# Side-chain swaps in a minibinder against a hemerythrin-like protein

The target was a hemerythrin-like domain-containing protein from Bacillaceae.

Target sequence: MLGCQSGMFGNGPVTLSEGLNKLLSEHIPLREGLERLFSLCKTVKEGQGASFADLVQEVKDFASDLDHHSEREENILFRMMEVYLGKNGGPIAVMEYEHEKAHGFINVFLKNVQSSSSEYSDEEKIQNAGLIENAYHTLISHFGKEEQVLYPMAERMFTDEEKEIVKQRVSE

Starting minibinder sequence: SRARLFREMIEILAEALEKAERGEVDVEAVADFARLYFSHMEENASPDTAELMEEREKLKARLEKLEAKDKAAKKGGKKKR

A model of the two together, with the target as the first chain:
């Protein structure tokens, strides 16, 4: 119950039901992780190459948390919302593309640092930190859209039965 | 119905714009998502949604005014004290 839904990132127009609120509340630790990633990226790009190992570990932890969160959005929330908003060319398609874009940056980073090479030049470290900065900017914007518009829209559109489905499936 | 859904979109966007006008939420995030909904409404408009498309145009004008104010405020260097 960390972070009140009505005061954390600005208010949506409605109080969210339990399932949507759970997804919203998960943004708190994810945003905290993003800020840590961004701070580490800054130190790496300023020439603090020793921080790169810390960045690698933090990205691994963050990626695991992000995957679990986004998979539930994609498999549950987005599928239910597209019944109302349509699949192609609409808001849901854009949100899924932003997931793909953010995960893409992170996955390229993880592939680059999982190679057998244990040493990276300063330029390689900076280029890889750039991938995580791109993910940061993508996700900060993405979370804002979910918090300010998408989750409140789901709350207004969904029936009580649909809200119960979200609650049940998000908690699994 | 489609008209009901368009009305809900307009109401959510109007509320988000009001908060952004009061400085409670980020203008850029609201603007980006509003444009996605504006495009969705355009692609799915029909005679039954004509009045709601007029309401959409009012929101677009309001958003443009808000963005102009936000740009001027950032140029003045004051977002917080």
């Amino acid at each position: 119950m960390l972070g009140c839904q009505s005061g954390m990132f600005g208010n949506g127009p409605v109080t969210l039901s339990e399932g949507l609120n759970k997804l919203l509340s998960e943004h708190i630790p994810l945003r905290e992780g993003l800020e840590r990633l961004f701070s580490l990226c800054k130190t790496v790009k300023e020439g603090q190459g020793a921080s790169f190992a810390d960045l690698v570990q933090e990205v691994k932890d963050f990626a695991s948390d992000l995957d679990h969160h986004s998979e539930r959005e994609e498999n549950i929330l987005f599928r239910m919302m597209e019944v109302y908003l349509g699949k192609n060319g609409g808001p849901i398609a854009v949100m899924e593309y932003e997931h793909e874009k953010a995960h893409g940056f992170i996955n390229v980073f993880l592939k680059n640092v999982q190679s057998s090479s244990s040493e990276y030049s300063d330029e390689e470290k900076i280029q890889n930190a750039g991938l995580i900065e791109n993910a940061y900017h993508t996700l900060i914007s993405h979370f804002g859209k979910e918090e300010q518009v998408l989750y409140p829209m789901a709350e207004r559109m969904f029936t009580d039965e649909e809200k119960e489905i979200v609650k049940q499936r998000v908690s699994e | 119905s489609r008209a009901r859904l368009f009305r809900e979109m307009i109401e959510i966007l109007a509320e988000a714009l009001e908060k952004a006008e009061r400085g409670e939420v980020d203008v850029e995030a609201v603007a980006d998502f509003a444009r996605l909904y504006f495009s969705h409404m355009e692609e799915n408009a029909s005679p039954d949604t004509a009045e709601l498309m007029e309401e959409r145009e009012k929101l677009k004008a309001r958003l443009e005014k808000l963005e102009a104010k936000d740009k001027a405020a950032k140029k003045g260097g004051k977002k917080k004290r």

Every structure and binding outcome described here was computed rather than measured.

## The helix faces around target V149

The first step, I12V in the binder's first helix, was predicted to strengthen binding greatly. Valine lay against the same target residues as isoleucine had: V149, P152, M153 and R156. The binder shifted, however, and its R4 gained a hydrogen bond to the backbone of target R156. The shorter side chain probably let the helix settle into a better position. The swap was kept.

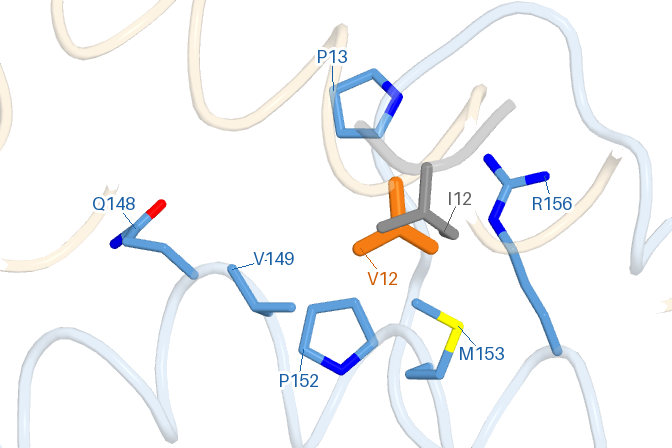
I12V beside target V149, P152, M153 and R156, with the old side chain in gray, the new one in orange and target residues in blue. Each close-up shows one of several predicted models, with close polar atoms joined by dashes; the description keeps to bonds found in a majority of the models.

With Y37F, in the binder's second helix, predicted affinity rose. Both rings touched target L85, P91, V149 and M153, a nonpolar patch where tyrosine's hydroxyl may have been shielded from water without a good hydrogen-bond partner. Although binder E15 lost a salt bridge to target R156, F37 joined V12 in the running best.

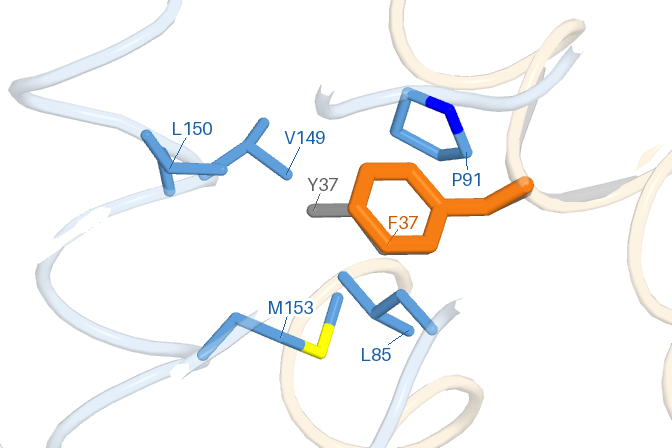
Y37F among target L85, P91, V149 and M153.

A16Q, in the first helix, was predicted to weaken binding. Alanine had only grazed target Q148 and V149. Glutamine leaned on Q148, but binder V12 lost its contact with target V149, suggesting that the larger polar group disturbed the nonpolar fit nearby. Alanine stayed.

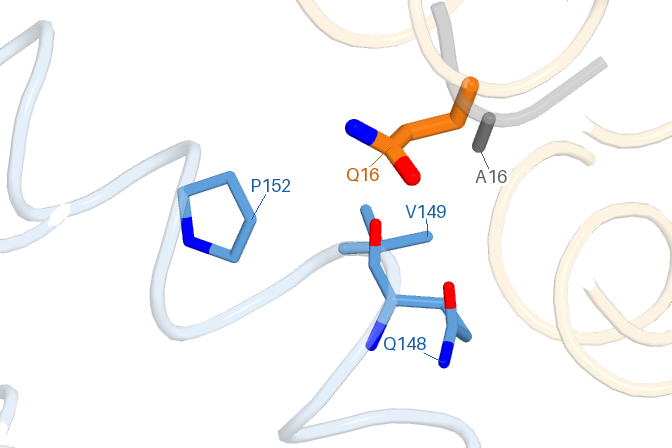
A16Q next to target Q148, V149 and P152.

At the neighboring position, E15F made predicted affinity fall sharply. Glutamate had rested against target P13, and phenylalanine reached both G12 and P13. This stretch probably offered too little room or nonpolar cover for a rigid aromatic ring, and the swap was dropped.

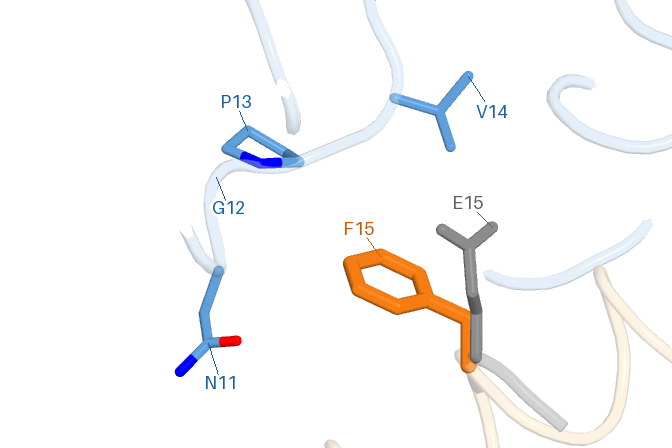
E15F alongside target N11, G12, P13 and V14.

Back in the second helix, F37L left predicted affinity about the same. Of the ring's target partners, leucine retained only M153. Other contacts rearranged, perhaps in compensation: binder F33 traded target P91 for M153, binder H40 picked up P91, and binder E15 regained its salt bridge to target R156. The running best kept phenylalanine.

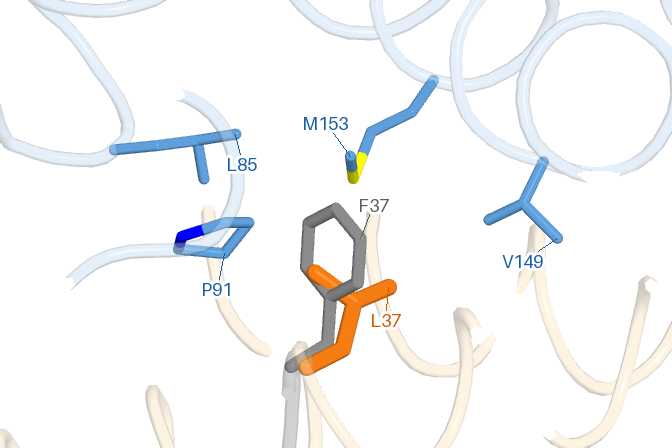
F37L with target L85, P91, V149 and M153.

L5I, near the start of the first helix, made little difference to predicted binding. Both isomers nestled against target Y84 and M157, so this patch seemed indifferent to where the side chain branched. Leucine remained.

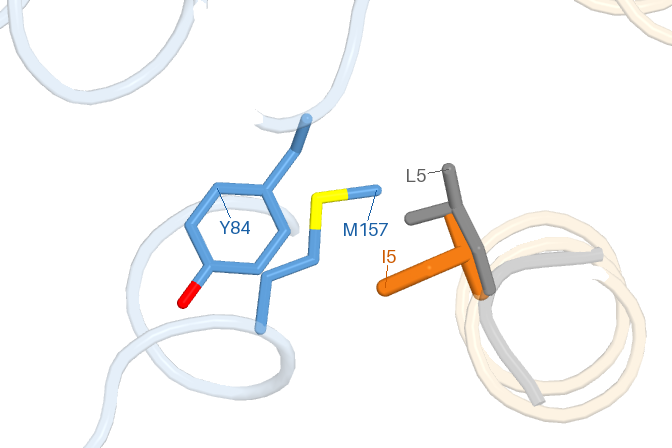
L5I beside target Y84 and M157.

Predicted affinity also held steady with E15D. The shorter aspartate gave up glutamate's contact with target P13 and only brushed target R156, which suggested that the proline contact was worth little. The swap was not carried forward.

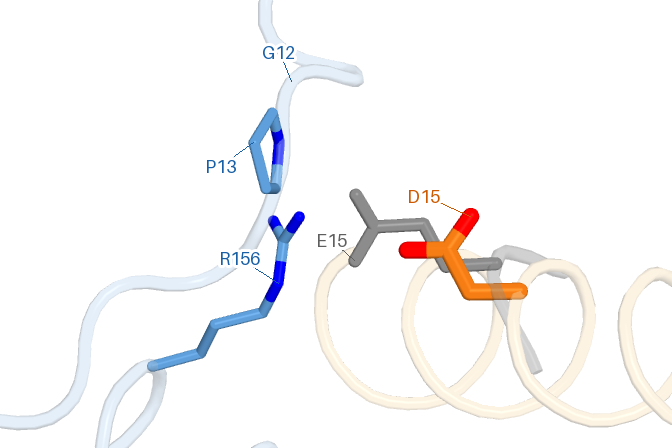
E15D near target G12, P13 and R156.

## Around target K145 and the interface rim

The next step, F33M in the second helix, was predicted to strengthen binding. Phenylalanine had spanned target P91, M95, K145, V149 and L150, whereas methionine kept to K145, V149 and L150. Elsewhere, binder L5, E8 and A29 gained contacts with target L85, M153 and K145, respectively, while binder F37 left target L85 and binder E11 eased away from target R156. Replacing the broad ring with a slimmer nonpolar chain may have let both helices seat better. M33 entered the running best.

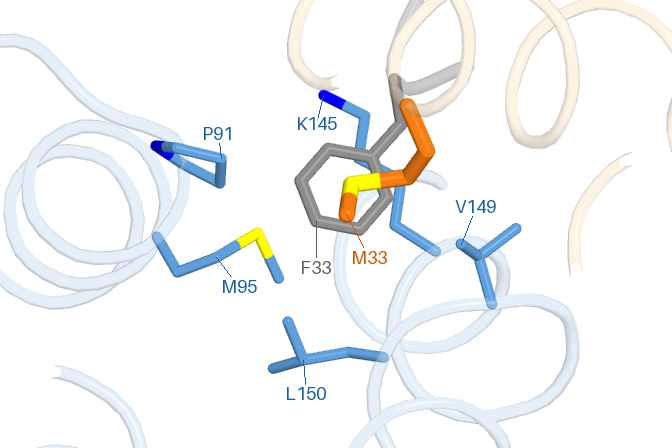
F33M among target P91, M95, K145, V149 and L150.

In the loop between these helices, E24T had no clear effect on predicted affinity. Glutamate had scarcely reached target G10, and threonine found no lasting partner, so there was apparently little to lose. E24 was retained.

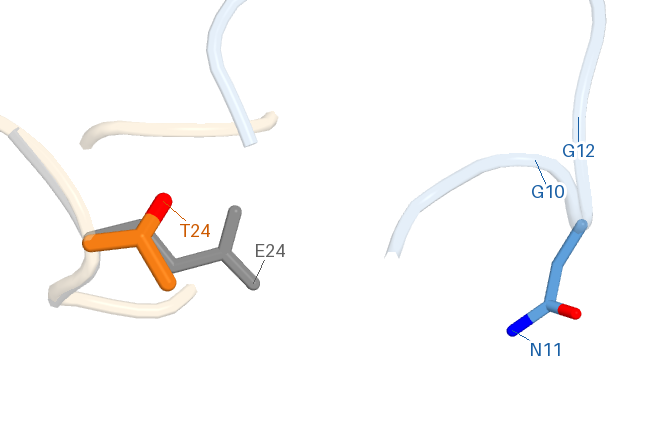
E24T near target G10, N11 and G12.

E11Y, in the first helix, left predicted binding essentially unchanged. A salt bridge to target R156 gave way to a tyrosine lying against the same residue. Arginine can pair with either a carboxylate or an aromatic ring, and one interaction may have stood in for the other. The running best kept glutamate.

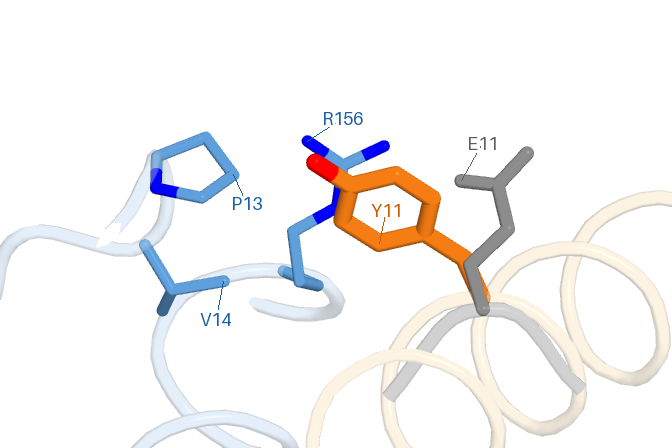
E11Y with target P13, V14 and R156.

After D32E, in the second helix, predicted affinity stayed level. Both acids formed a salt bridge with target K145, though glutamate lost aspartate's snug fit against that lysine and approached the like charge of target E98. The extra length seemed to bring no net benefit, and aspartate stayed.

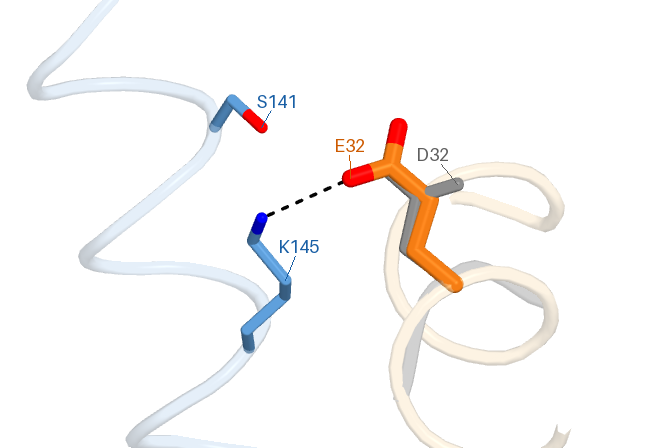
D32E beside target S141 and K145.

E15N was predicted neither to strengthen nor to weaken binding appreciably. In the current running best, binder E15 formed a salt bridge with target R156, while asparagine merely skimmed target F9, G10 and N11. That bridge looked dispensable, perhaps because binder E8 and E11 also paired with the arginine. The swap was set aside.

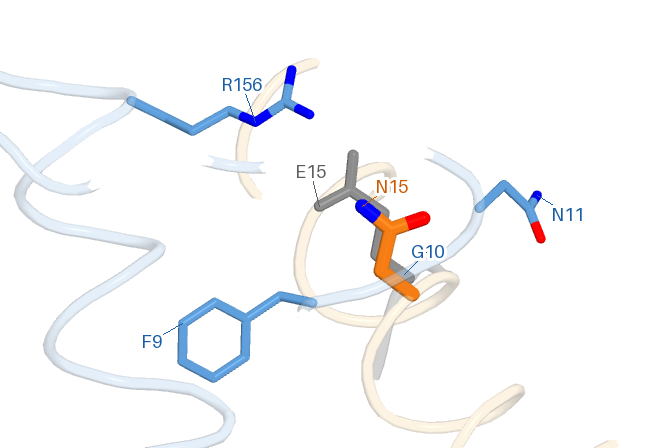
E15N near target F9, G10, N11 and R156.

## The nonpolar surface from target V149 to L85

F37W caused predicted affinity to fall. Tryptophan kept phenylalanine's contacts with target P91, V149 and M153 and added L85, but binder H40 lost its hydrogen bond to the backbone of that leucine. Like tyrosine, tryptophan is larger than phenylalanine and carries a polar group, and either feature could have suited this site poorly. F37 remained.

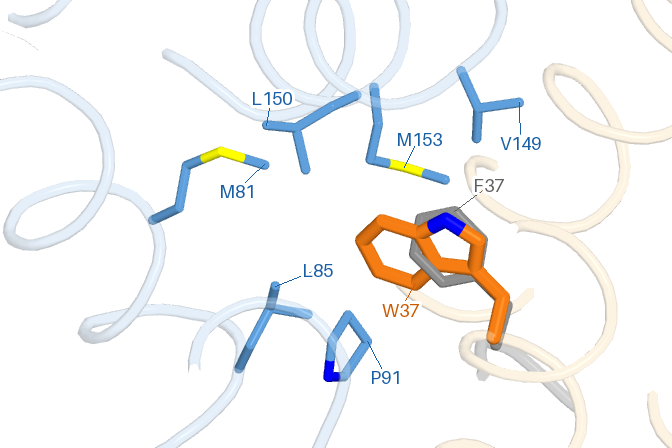
F37W among target M81, L85, P91, V149 and M153.

With M33I, predicted affinity hardly moved. Isoleucine met target K145, V149 and L150 just as methionine had, consistent with a site that preferred a medium-sized nonpolar chain to a ring without needing methionine's sulfur or flexibility. Methionine was retained.

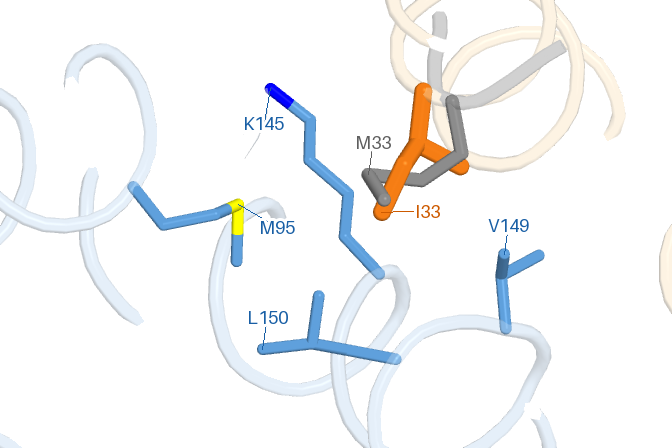
M33I with target M95, K145, V149 and L150.

L13R, in the first helix, was predicted to weaken binding severely. Leucine had sat against target V149, whereas arginine made only glancing contact with V149 and M153. The likely cost was losing a hydrophobic contact while bringing a charge next to side chains that could not balance it. The swap was discarded.

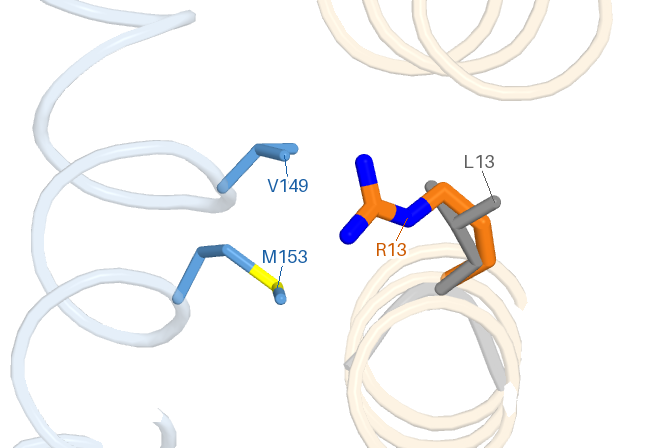
L13R beside target V149 and M153.

H40L, farther along the second helix, produced no real change in predicted binding. Histidine had touched target L85 and hydrogen-bonded to its backbone. Leucine could not make that bond, but it contacted both L85 and P91, and the added nonpolar contact may have made up the difference. This also suggested that the lost hydrogen bond alone might not explain F37W. Histidine stayed.

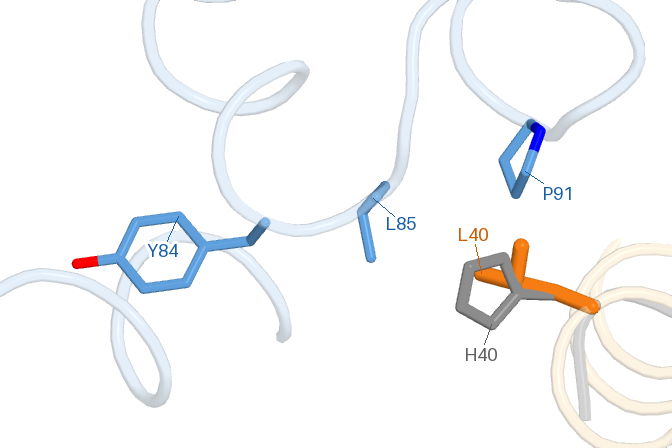
H40L next to target Y84, L85 and P91.

## The whole interface

The best design overall carried I12V, F33M and Y37F, and its predicted affinity was far above that of the starting design.

Final sequence: SRARLFREMIEVLAEALEKAERGEVDVEAVADMARLFFSHMEENASPDTAELMEEREKLKARLEKLEAKDKAAKKGGKKKR

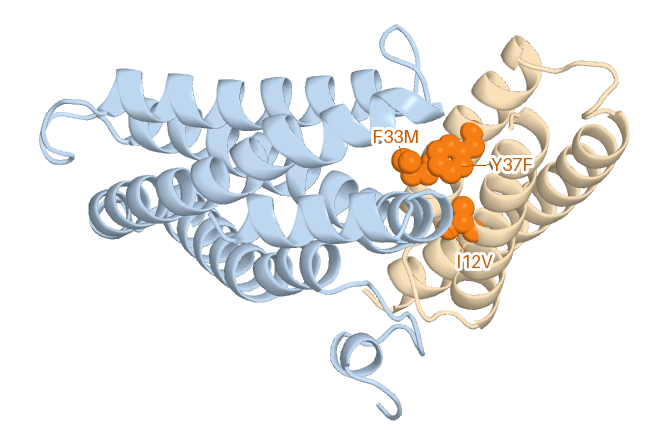
The final complex, with the target in pale blue, the binder in pale orange and the side chains changed by I12V, F33M and Y37F as orange spheres.

The predictions favored a binder that covered the target's nonpolar surface around L85, P91, V149 and M153 with hydrophobic side chains of moderate size. On the binder, that meant valine over isoleucine at position 12, leucine at 13, methionine or isoleucine at 33, and phenylalanine or leucine at 37. At the ends of this patch, binder position 5 accepted leucine or isoleucine, and position 40 accepted histidine or leucine.

Around that core, the best model paired binder E8, E11 and E15 with target R156, and binder D32 with target K145. The charges at binder positions 11 and 15 could each be given up at little predicted cost, with tyrosine tolerated at 11 and a small polar residue at 15. Those at 8 and 32 were never removed.

The predictions disfavored arginine at binder position 13 and phenylalanine at 15 most strongly, along with the extra bulk of isoleucine at 12. They also went against glutamine in place of alanine at 16, phenylalanine at 33, and tyrosine or tryptophan at 37. On this surface, a side chain that touched more of the target was often the poorer choice.